A tyrosine on a helix of the addiction module toxin RelE, from Bdellovibrionales, lies at the heart of this site, where an antibody Fv meets it. Nothing here is measured: structures and binding effects alike are computed predictions.

Target, possibly a single domain: MNHVVWNQKVLKELRSFPEEVKDQLGFLIYRLQLGENVGMPQSRSMSSLGMGCHELRVKDKSGIFRVFYYLKIKDKVLIFHAFQKKTEKTSAKDLEQGKKNLKEMLNEKV

Starting design: VH: EVQLVESGGGLVQPGGSLRLSCAASGFTFNKREVHWVRQAPGKGLEWVGWINTKDDDTDYADSVKGRFTISADTSKNTAYLQMNSLRAEDTAVYYCARVEKNRLYWGQGTLVTVSS VL: DIQMTQSPSSLSASVGDRVTITCRASQDIELNLAWYQQKPGKAPKLLIYSILSGFSGVPSRFSGSGSGTDFTLTISSLQPEDFATYYCQQMYQSPPTFGQGTKVEIK

This is the structural model for those sequences.
């Protein structure tokens, strides 16, 4: 079973998501906590963020939502960025913010 | 239809042994964790242990560690709880639980009574 | 082991009441908590993971809040089918311990 570590900015962003999106994300994160690997279509690897980075993939009538998470630490899942996707490609802003958040979490005593 | 069924409960004397089964049906077999949770009559829930059926990795609550063993037979889509050196405080309804698709599934439970 | 303490152990309420149930962890568990509902003679049902809203099939009147050591389950307007026992469970570390439960009864 994994220890899920939350970036504080992610928590604030998740609270703003539509209820149906939060329901889907909640169950996906619950599965990750139980040590389950989540694959396509609900999760994919994100090589653009670096090794061990993945994204949770959720949509509803209001849009497309993404949550970045990291699996390279034994028995931990780091949830380091969340956003509503505005275009087909993930924006440079979200990739940069994700990298910054992950670096901060890894520099903390995790 | 997805279903979990516990079986093997009954009356047993202190110091005795009993083997519970948790049979899964209606699942596409994906190797996943199976959890055992018990509830003494009129009391709350207590986590007993789990097995990852992919690699047979296990963990147990301190109250049962060394006395209970969880195993699985993936060819029969069944998990087992072997209970040894049973004590009166092990009297409970035993549930198995498993995540499948978008739900956490529980069986209906099987009663184990440990009494002289 | 992380001890989970629920409050109150039981409460009486009327249909339409707002009900709050608290769960306190013996150490910081961040957001690693789940809430379950159990009706007599039935297996438990997962309601909420942490502060994220309920899963598919869980009414919107159920909500979770809190972080760290103090967590709250809220039922905004109690319905007849909500009379049950509610449990929290920490998912932070093994063993994933439950609270002792809160029984919600008809007043």
């Amino acid at each position: 079973m994994n220890h899920v570590v939350w970036n504080q900015k992610v928590l604030k962003e998740l609270r703003s998501f539509p209820e149906e999106v939060k329901d889907q994300l909640g169950f996906l994160i619950y599965r990750l906590q139980l040590g389950e690997n989540v694959g396509m279509p609900q999760s994919r690897s994100m090589s653009s963020l670096g090794m061990g980075c993945h994204e949770l993939r959720v949509k509803d009538k209001s849009g497309i939502f993404r949550v970045f998470y990291y699996l390279k630490i034994k028995d931990k899942v780091l949830i380091f960025h969340a956003f509503q996707k505005k275009t087909e490609k993930t924006s440079a802003k979200d990739l940069e913010q994700g990298k910054k958040n992950l670096k901060e979490m890894l520099n903390e005593k995790v | 239809e997805v279903q979990l069924v516990e079986s093997g409960g009954g009356l047993v004397q202190p110091g005795g042994s009993l083997r519970l089964s948790c049979a899964a049906s209606g699942f596409t077999f994906n190797k996943r964790e199976v959890h055992w949770v018990r509830q003494a009559p009129g009391k709350g829930l207590e986590w007993v242990g789990w097995i990852n059926t992919k690699d047979d990795d296990t963990d147990y609550a301190d109250s049962v560690k060394g006395r209970f063993t969880i195993s699985a037979d993936t060819s029969k889509n069944t998990a087992y709880l072997q209970m040894n050196s049973l004590r009166a405080e092990d009297t409970a309804v035993y549930y198995c639980a498993r995540v499948e698709k978008n739900r956490l599934y529980w069986g209906q439970g099987t009663l184990v009574t440990v009494s002289s | 082991d992380i001890q989970m303490t629920q409050s109150p152990s039981s409460l009486s309420a009327s249909v339409g009441d707002r009900v709050t149930i608290t769960c306190r962890a013996s150490q910081d568990i961040e957001l690693n908590l789940a809430w379950y509902q159990q009706k007599p003679g039935k297996a438990p049902k997962l309601l909420i993971y942490s502060i994220l809203s309920g899963f598919s099939g869980v009414p919107s009147r159920f909500s979770g809040s809190g972080s760290g050591t103090d967590f709250t389950l809220t039922i905004s307007s109690l319905q007849p089918e909500d009379f049950a026992t509610y449990y929290c469970q920490q998912m932070y570390q093994s063993p994933p311990t439950f609270g002792q439960g809160t029984k919600v009864e008809i007043k």

H: and L: mark the binder's heavy and light chains, each numbered sequentially. Unprefixed residues, such as that tyrosine, Tyr30, belong to the target. Each round modifies the best design so far, the incumbent, and is judged against it.

Round 1 makes L:L31I and L:Y49R. L:Leu31 rests on Trp6 and Leu11, while the framework residue L:Tyr49 lies against Ile29, Tyr30 and Gln33, hydrogen-bonding to the last. Does the pair raise binding?

Prediction: It doesn't; it lowers it. The model cannot place the binder reliably. Burying a charge in place of the ring may be costly, but either change could be responsible.

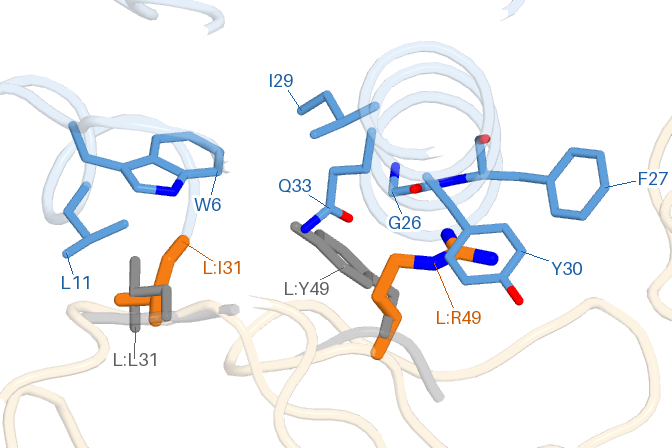
L:Y49R and L:L31I near Trp6, Leu11, Tyr30 and Gln33, with old side chains gray, new ones orange and target residues blue. Throughout, dashed lines are the polar contacts of just the one model drawn; the text follows the consensus of the predictions, so the two can differ.

Round 2 tries L:L52R in CDR-L2, where the leucine touches Leu14, Lys22 and Gly26. Is binding weaker or stronger?

Prediction: Weaker. Again no dependable pose emerges. Arginine probably suits this largely nonpolar patch poorly, especially beside the positive Lys22.

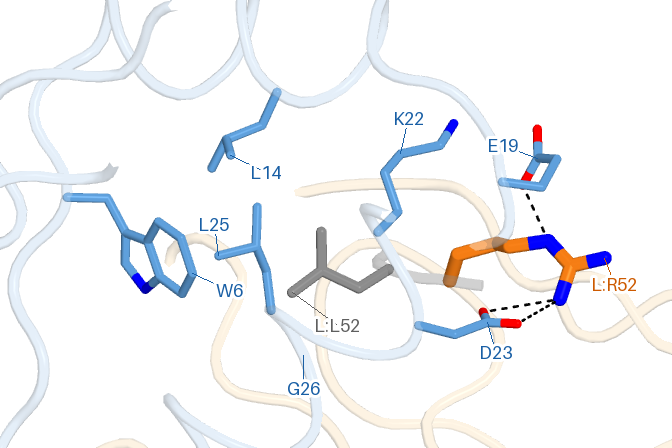
L:L52R with Leu14, Lys22 and Gly26.

Round 3 brings H:E33A to CDR-H1, where the glutamate leans on Leu34. Is this a favourable change for binding?

Prediction: Yes, favourable. H:Ala33 touches Glu36 and hydrogen-bonds to it through its own backbone. H:Asn52 gains a bond to the Gly35 backbone, and H:Lys54 meets Asn37. Removing a negative charge near Glu36 probably lets this target loop settle closer. H:E33A joins the incumbent.

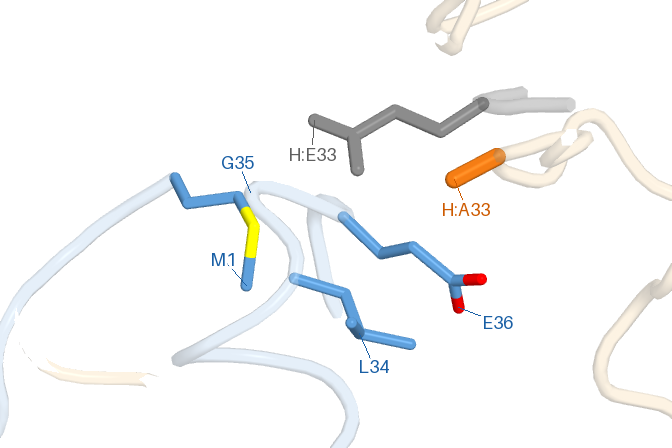
H:E33A with Leu34, Gly35 and Glu36.

Round 4 combines L:Y49E and L:G54K. The tyrosine covers Ile29, Tyr30 and Gln33; the glycine only grazes Asp23. Do these changes raise binding?

Prediction: They don't; they lower it. L:Glu49 keeps Tyr30 and the Gln33 bond but loses Ile29, and L:Met91 loses its backbone bond to Gln33. L:Lys54 hardly reaches Asp23. Lost ring packing is a plausible cause.

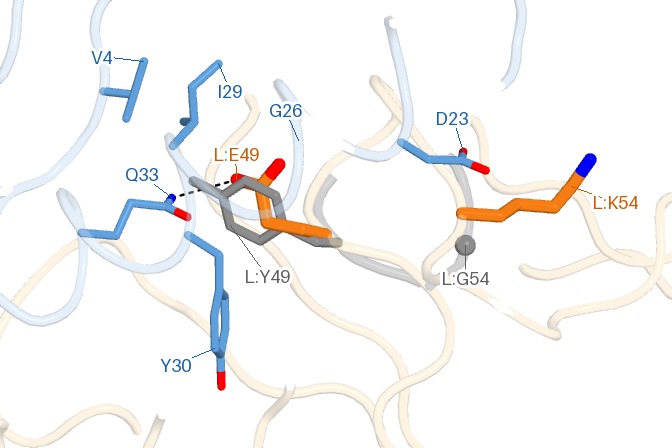
L:Y49E and L:G54K with Asp23, Ile29, Tyr30 and Gln33.

Round 5 pairs H:N102R with L:G54T. H:Asn102, in CDR-H3, sits against Phe27, and L:Gly54 skims Asp23. Weaker or stronger?

Prediction: Neither. H:Arg102 forms a salt bridge with Glu20 and touches Gln24 and Phe27, while L:Thr54 makes no lasting contact. L:Tyr36 loses its hydrogen bond to Tyr30, perhaps offsetting the gain.

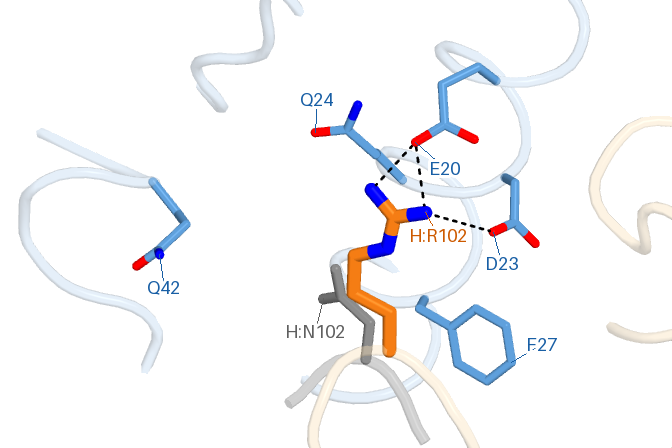
H:N102R with Glu20, Gln24 and Phe27.

Round 6 tests H:N102Y and L:L31V. The asparagine touches Phe27, the leucine Trp6 and Leu11. Is the combination favourable?

Prediction: Neutral, neither favourable nor harmful. H:Tyr102 spreads across Gln24, Phe27 and Leu28, L:Ser56 gains a backbone bond to Asp23, and L:Val31 keeps the leucine's partners. The smaller valine might cancel a benefit from the ring. The incumbent stays.

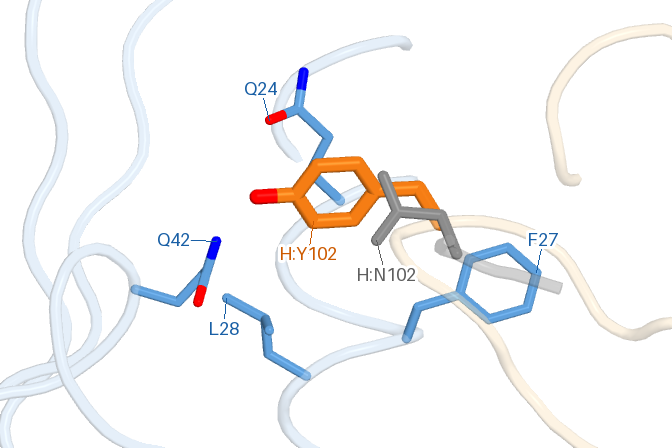
H:N102Y with Gln24, Phe27 and Leu28.

Round 7 couples H:N102Y, again replacing the asparagine on Phe27, with L:M91L. That CDR-L3 methionine contacts Met1, Tyr30 and Gln33, and its backbone hydrogen-bonds to Gln33. Does the pair raise binding?

Prediction: It does. H:Tyr102 covers the same patch as in round 6, and L:Leu91 retains the methionine's contacts. Backbone bonds appear from L:Ser56 to Asp23 and from L:Tyr92 to His3. Broader ring packing and a less flexible side chain at L:91 may both help, though neither is tested alone. Both are carried forward.

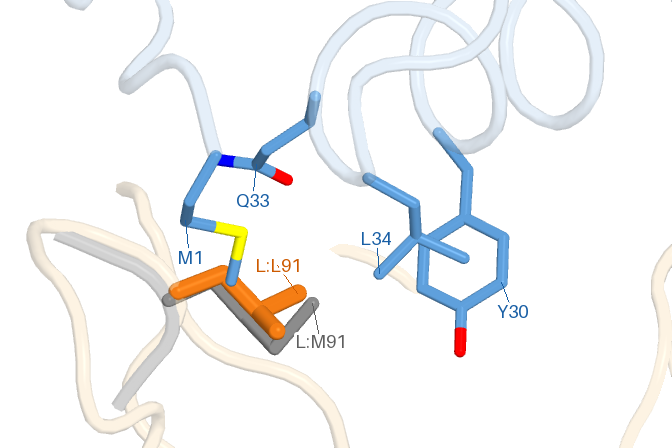
L:M91L with Met1, Tyr30 and Gln33.

Round 8 makes H:K31T and L:L52F. The lysine has no stable target contact, and the leucine now touches Trp6. Is the binder weaker or stronger?

Prediction: Stronger. L:Phe52 reaches Trp6, Lys22, Gly26 and Ile29, while H:Thr31 stays clear of the target. Better filling of this nonpolar patch is the likely reason, although the threonine could contribute indirectly. Both enter the incumbent.

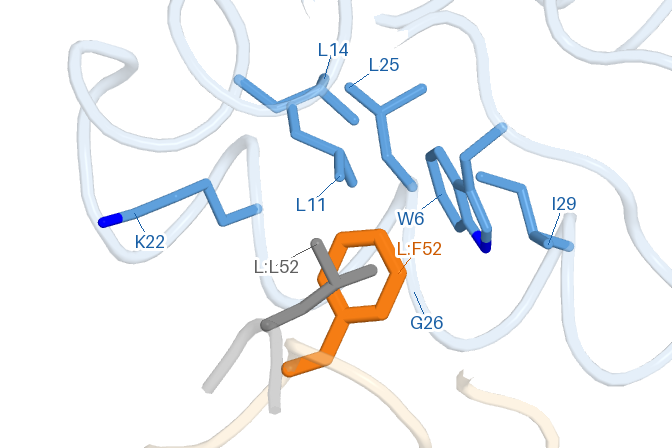
L:L52F with Trp6, Lys22, Gly26 and Ile29.

Round 9 introduces H:R103T and L:S94K, whose original residues merely brush Phe27 and Met1 respectively. Is this favourable for binding?

Prediction: Neutral. L:Lys94 settles against Met1, H:Thr103 remains marginal, and H:Tyr102 bonds to Gln24. H:Arg32 loses its salt bridge to Glu36, and H:Ala33 its backbone bond there, so gains and losses may balance.

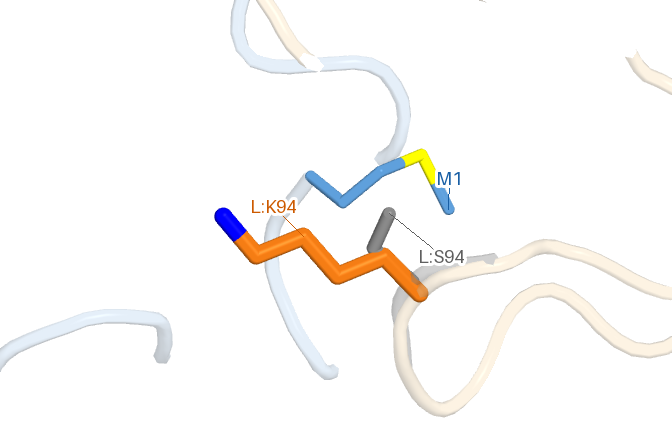
L:S94K with Met1.

Round 10 alters CDR-H3 with H:V99A and H:K101D. The valine rests on Tyr30 and Arg31; the lysine lightly touches Phe27 and Arg31. Do the changes raise binding?

Prediction: They don't; binding is flat. H:Ala99 trades Tyr30 for Phe27, and H:Asp101 bonds to Arg31 through its backbone. H:Arg32 sheds both its like-charge approach to Arg31 and its Glu36 salt bridge, apparently an even exchange.

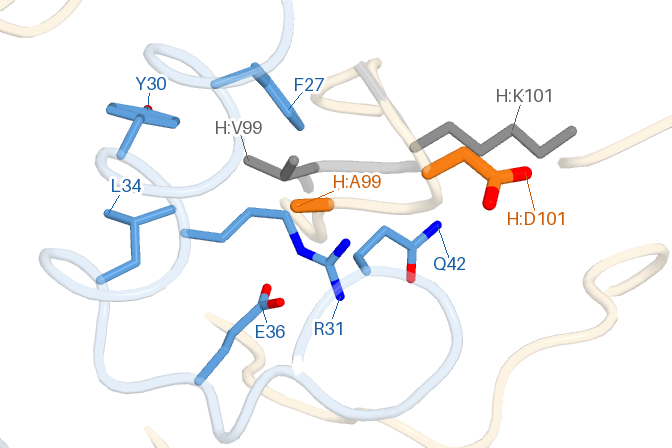
H:V99A and H:K101D with Phe27, Tyr30, Arg31 and Glu36.

Round 11 applies L:Y49N and L:F52L. The tyrosine spans Ile29, Tyr30 and Gln33, and the phenylalanine Trp6, Lys22, Gly26 and Ile29. Weaker or stronger?

Prediction: Weaker. L:Asn49 hydrogen-bonds to Gln33 and the Gly26 backbone but gives up the packing. L:Leu52 touches Leu14, Leu25 and Gly26. Neither covers Ile29, which suggests that polar bonds cannot make up for the missing rings.

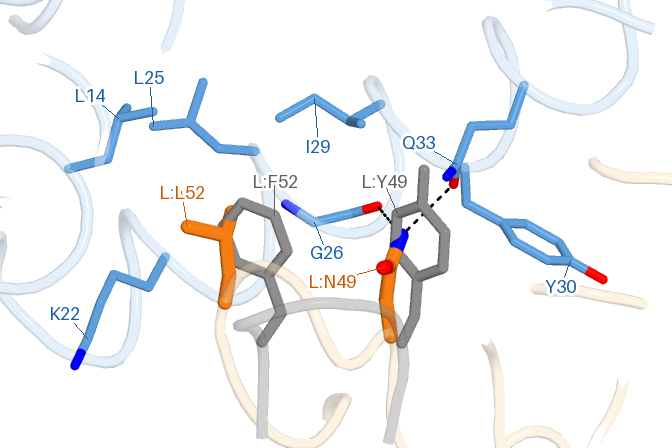
L:F52L and L:Y49N with Leu14, Gly26, Ile29, Tyr30 and Gln33.

Round 12 makes L:N32Y and L:Y92R. The asparagine hydrogen-bonds to Gln33 and the Val4 backbone, and the tyrosine lies on His3. Is the pair favourable?

Prediction: No, strongly unfavourable. L:Tyr32 contacts His3, Val4, Trp6 and Gln33, keeping the Val4 bond but exchanging the Gln33 bond for one to Trp6. L:Arg92 bonds to His3. L:Leu31 loses Trp6 and L:Ile51 loses Leu14, so the new bulk may displace its neighbours despite its own contacts.

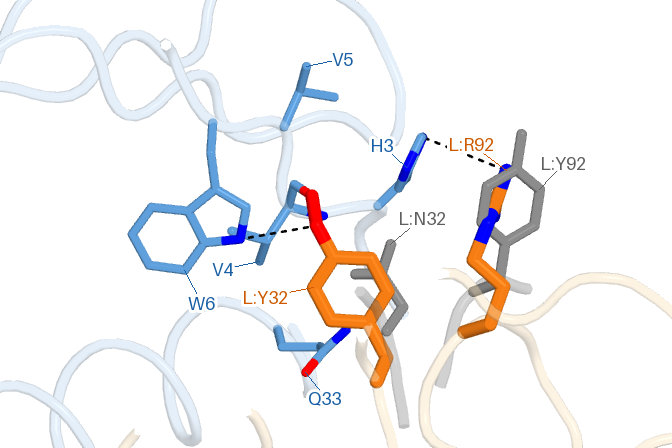
L:N32Y and L:Y92R with His3, Val4, Trp6 and Gln33.

Round 13 tries L:P96L, replacing a proline that touches Met1. Does it raise binding?

Prediction: It doesn't; binding is flat. The leucine also meets Met1, as does H:Trp50, while bonds to Leu34, Gly35 and Glu36 reshuffle. Either nonpolar side chain seems adequate here.

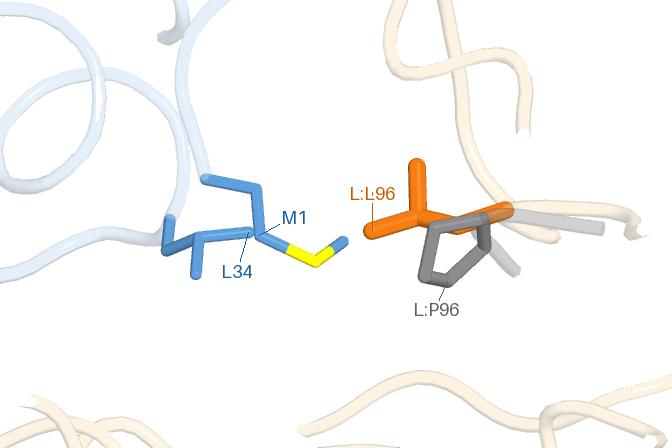
L:P96L with Met1 and Leu34.

Round 14 combines H:Y102M and L:I51K. The tyrosine covers Gln24, Phe27 and Leu28, and the isoleucine sits on Leu11 and Leu14. Is binding weaker or stronger?

Prediction: Weaker. H:Met102 misses Leu28, and L:Lys51 leaves both leucines, only grazing the similarly charged Arg15. Both changes give up nonpolar contact, which probably explains the decline.

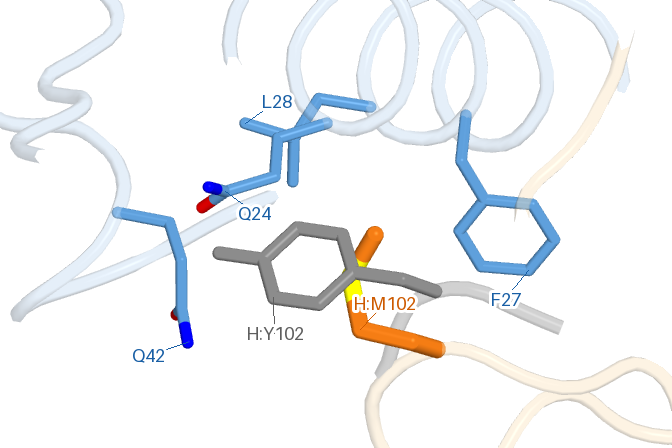
H:Y102M with Gln24, Phe27 and Leu28.

Round 15 tests H:L104F and L:Y49H. The leucine touches Tyr30, as does the tyrosine, which also meets Ile29 and Gln33. Are these changes favourable?

Prediction: No, unfavourable. H:Phe104 adds Phe27. L:His49 keeps Ile29, Tyr30 and the Gln33 bond, and also bonds to the Gly26 backbone. The H:Arg32 salt bridge and the bond from L:Glu30 to His3 disappear, but similar losses occur in neutral round 10, so the contacts leave this outcome unexplained.

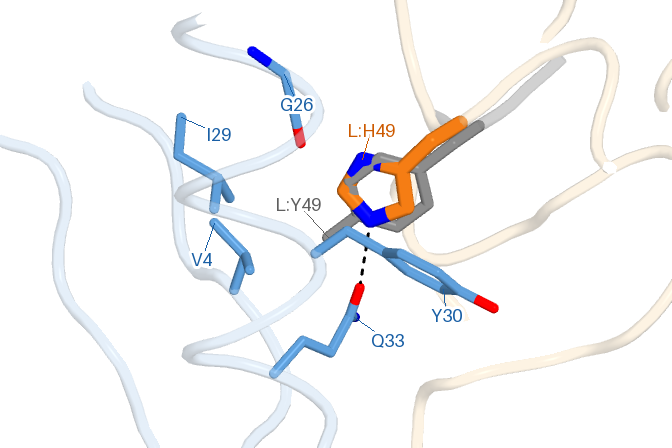
L:Y49H with Gly26, Ile29, Tyr30 and Gln33.

Round 16 makes H:R32Y and L:L91W. The arginine forms a salt bridge with Glu36 while pressing against the positive Arg31; the leucine contacts Met1, Tyr30 and Gln33. Does the pair raise binding?

Prediction: It doesn't; it lowers it sharply. H:Tyr32 merely touches Glu36, and H:Ala33 loses its bond there. L:Trp91 keeps the leucine's contacts and adds Leu34. Since neutral rounds also lose the salt bridge, crowding by tryptophan is plausible, but neither change is isolated.

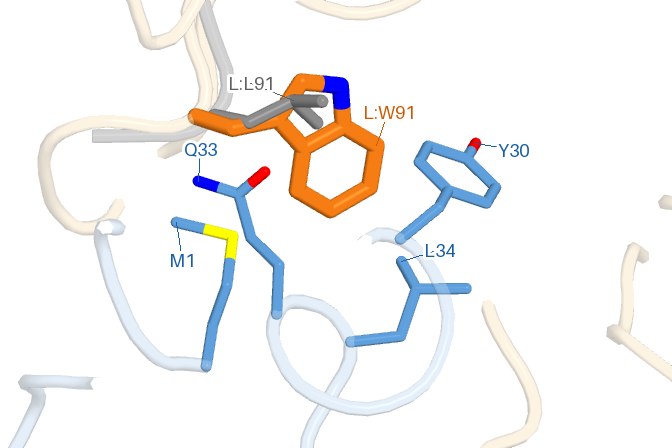
L:L91W with Met1, Tyr30, Gln33 and Leu34.

The best design is the incumbent from round 8, carrying H:K31T, H:E33A, H:N102Y, L:L52F and L:M91L. It has a confidently modelled interface and is predicted to bind far better than the start.

Final design: VH: EVQLVESGGGLVQPGGSLRLSCAASGFTFNTRAVHWVRQAPGKGLEWVGWINTKDDDTDYADSVKGRFTISADTSKNTAYLQMNSLRAEDTAVYYCARVEKYRLYWGQGTLVTVSS VL: DIQMTQSPSSLSASVGDRVTITCRASQDIELNLAWYQQKPGKAPKLLIYSIFSGFSGVPSRFSGSGSGTDFTLTISSLQPEDFATYYCQQLYQSPPTFGQGTKVEIK

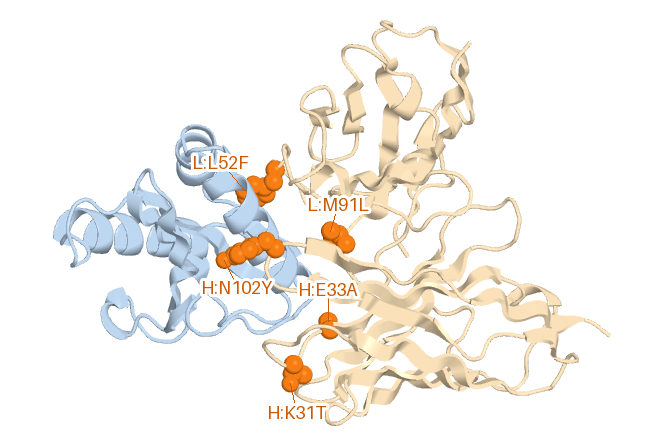
The whole final complex, with the target pale blue, the binder pale orange and side chains that differ from the start as orange spheres.

The predictions favour nonpolar and aromatic cover along the Tyr30 helix: tyrosine at L:49 over Ile29 and Tyr30, phenylalanine at L:52 between Trp6 and Ile29, and tyrosine at H:102 over Phe27 and Leu28. Every design replacing L:Tyr49 fares worse, though each carries a second change. Aliphatic side chains suit L:31 and L:51 near Leu11, and leucine suits L:91 beside Tyr30.

Around this core, the models favour compact residues: asparagine at L:32 bonding to Val4 and Gln33, and alanine in place of glutamate at H:33 beside Glu36. They argue against charge at L:52 and, from paired changes only, against charge at L:49 or L:51 and large rings at L:32 or L:91. Extra contacts, even a new salt bridge, do not reliably improve predicted binding when existing ones are lost.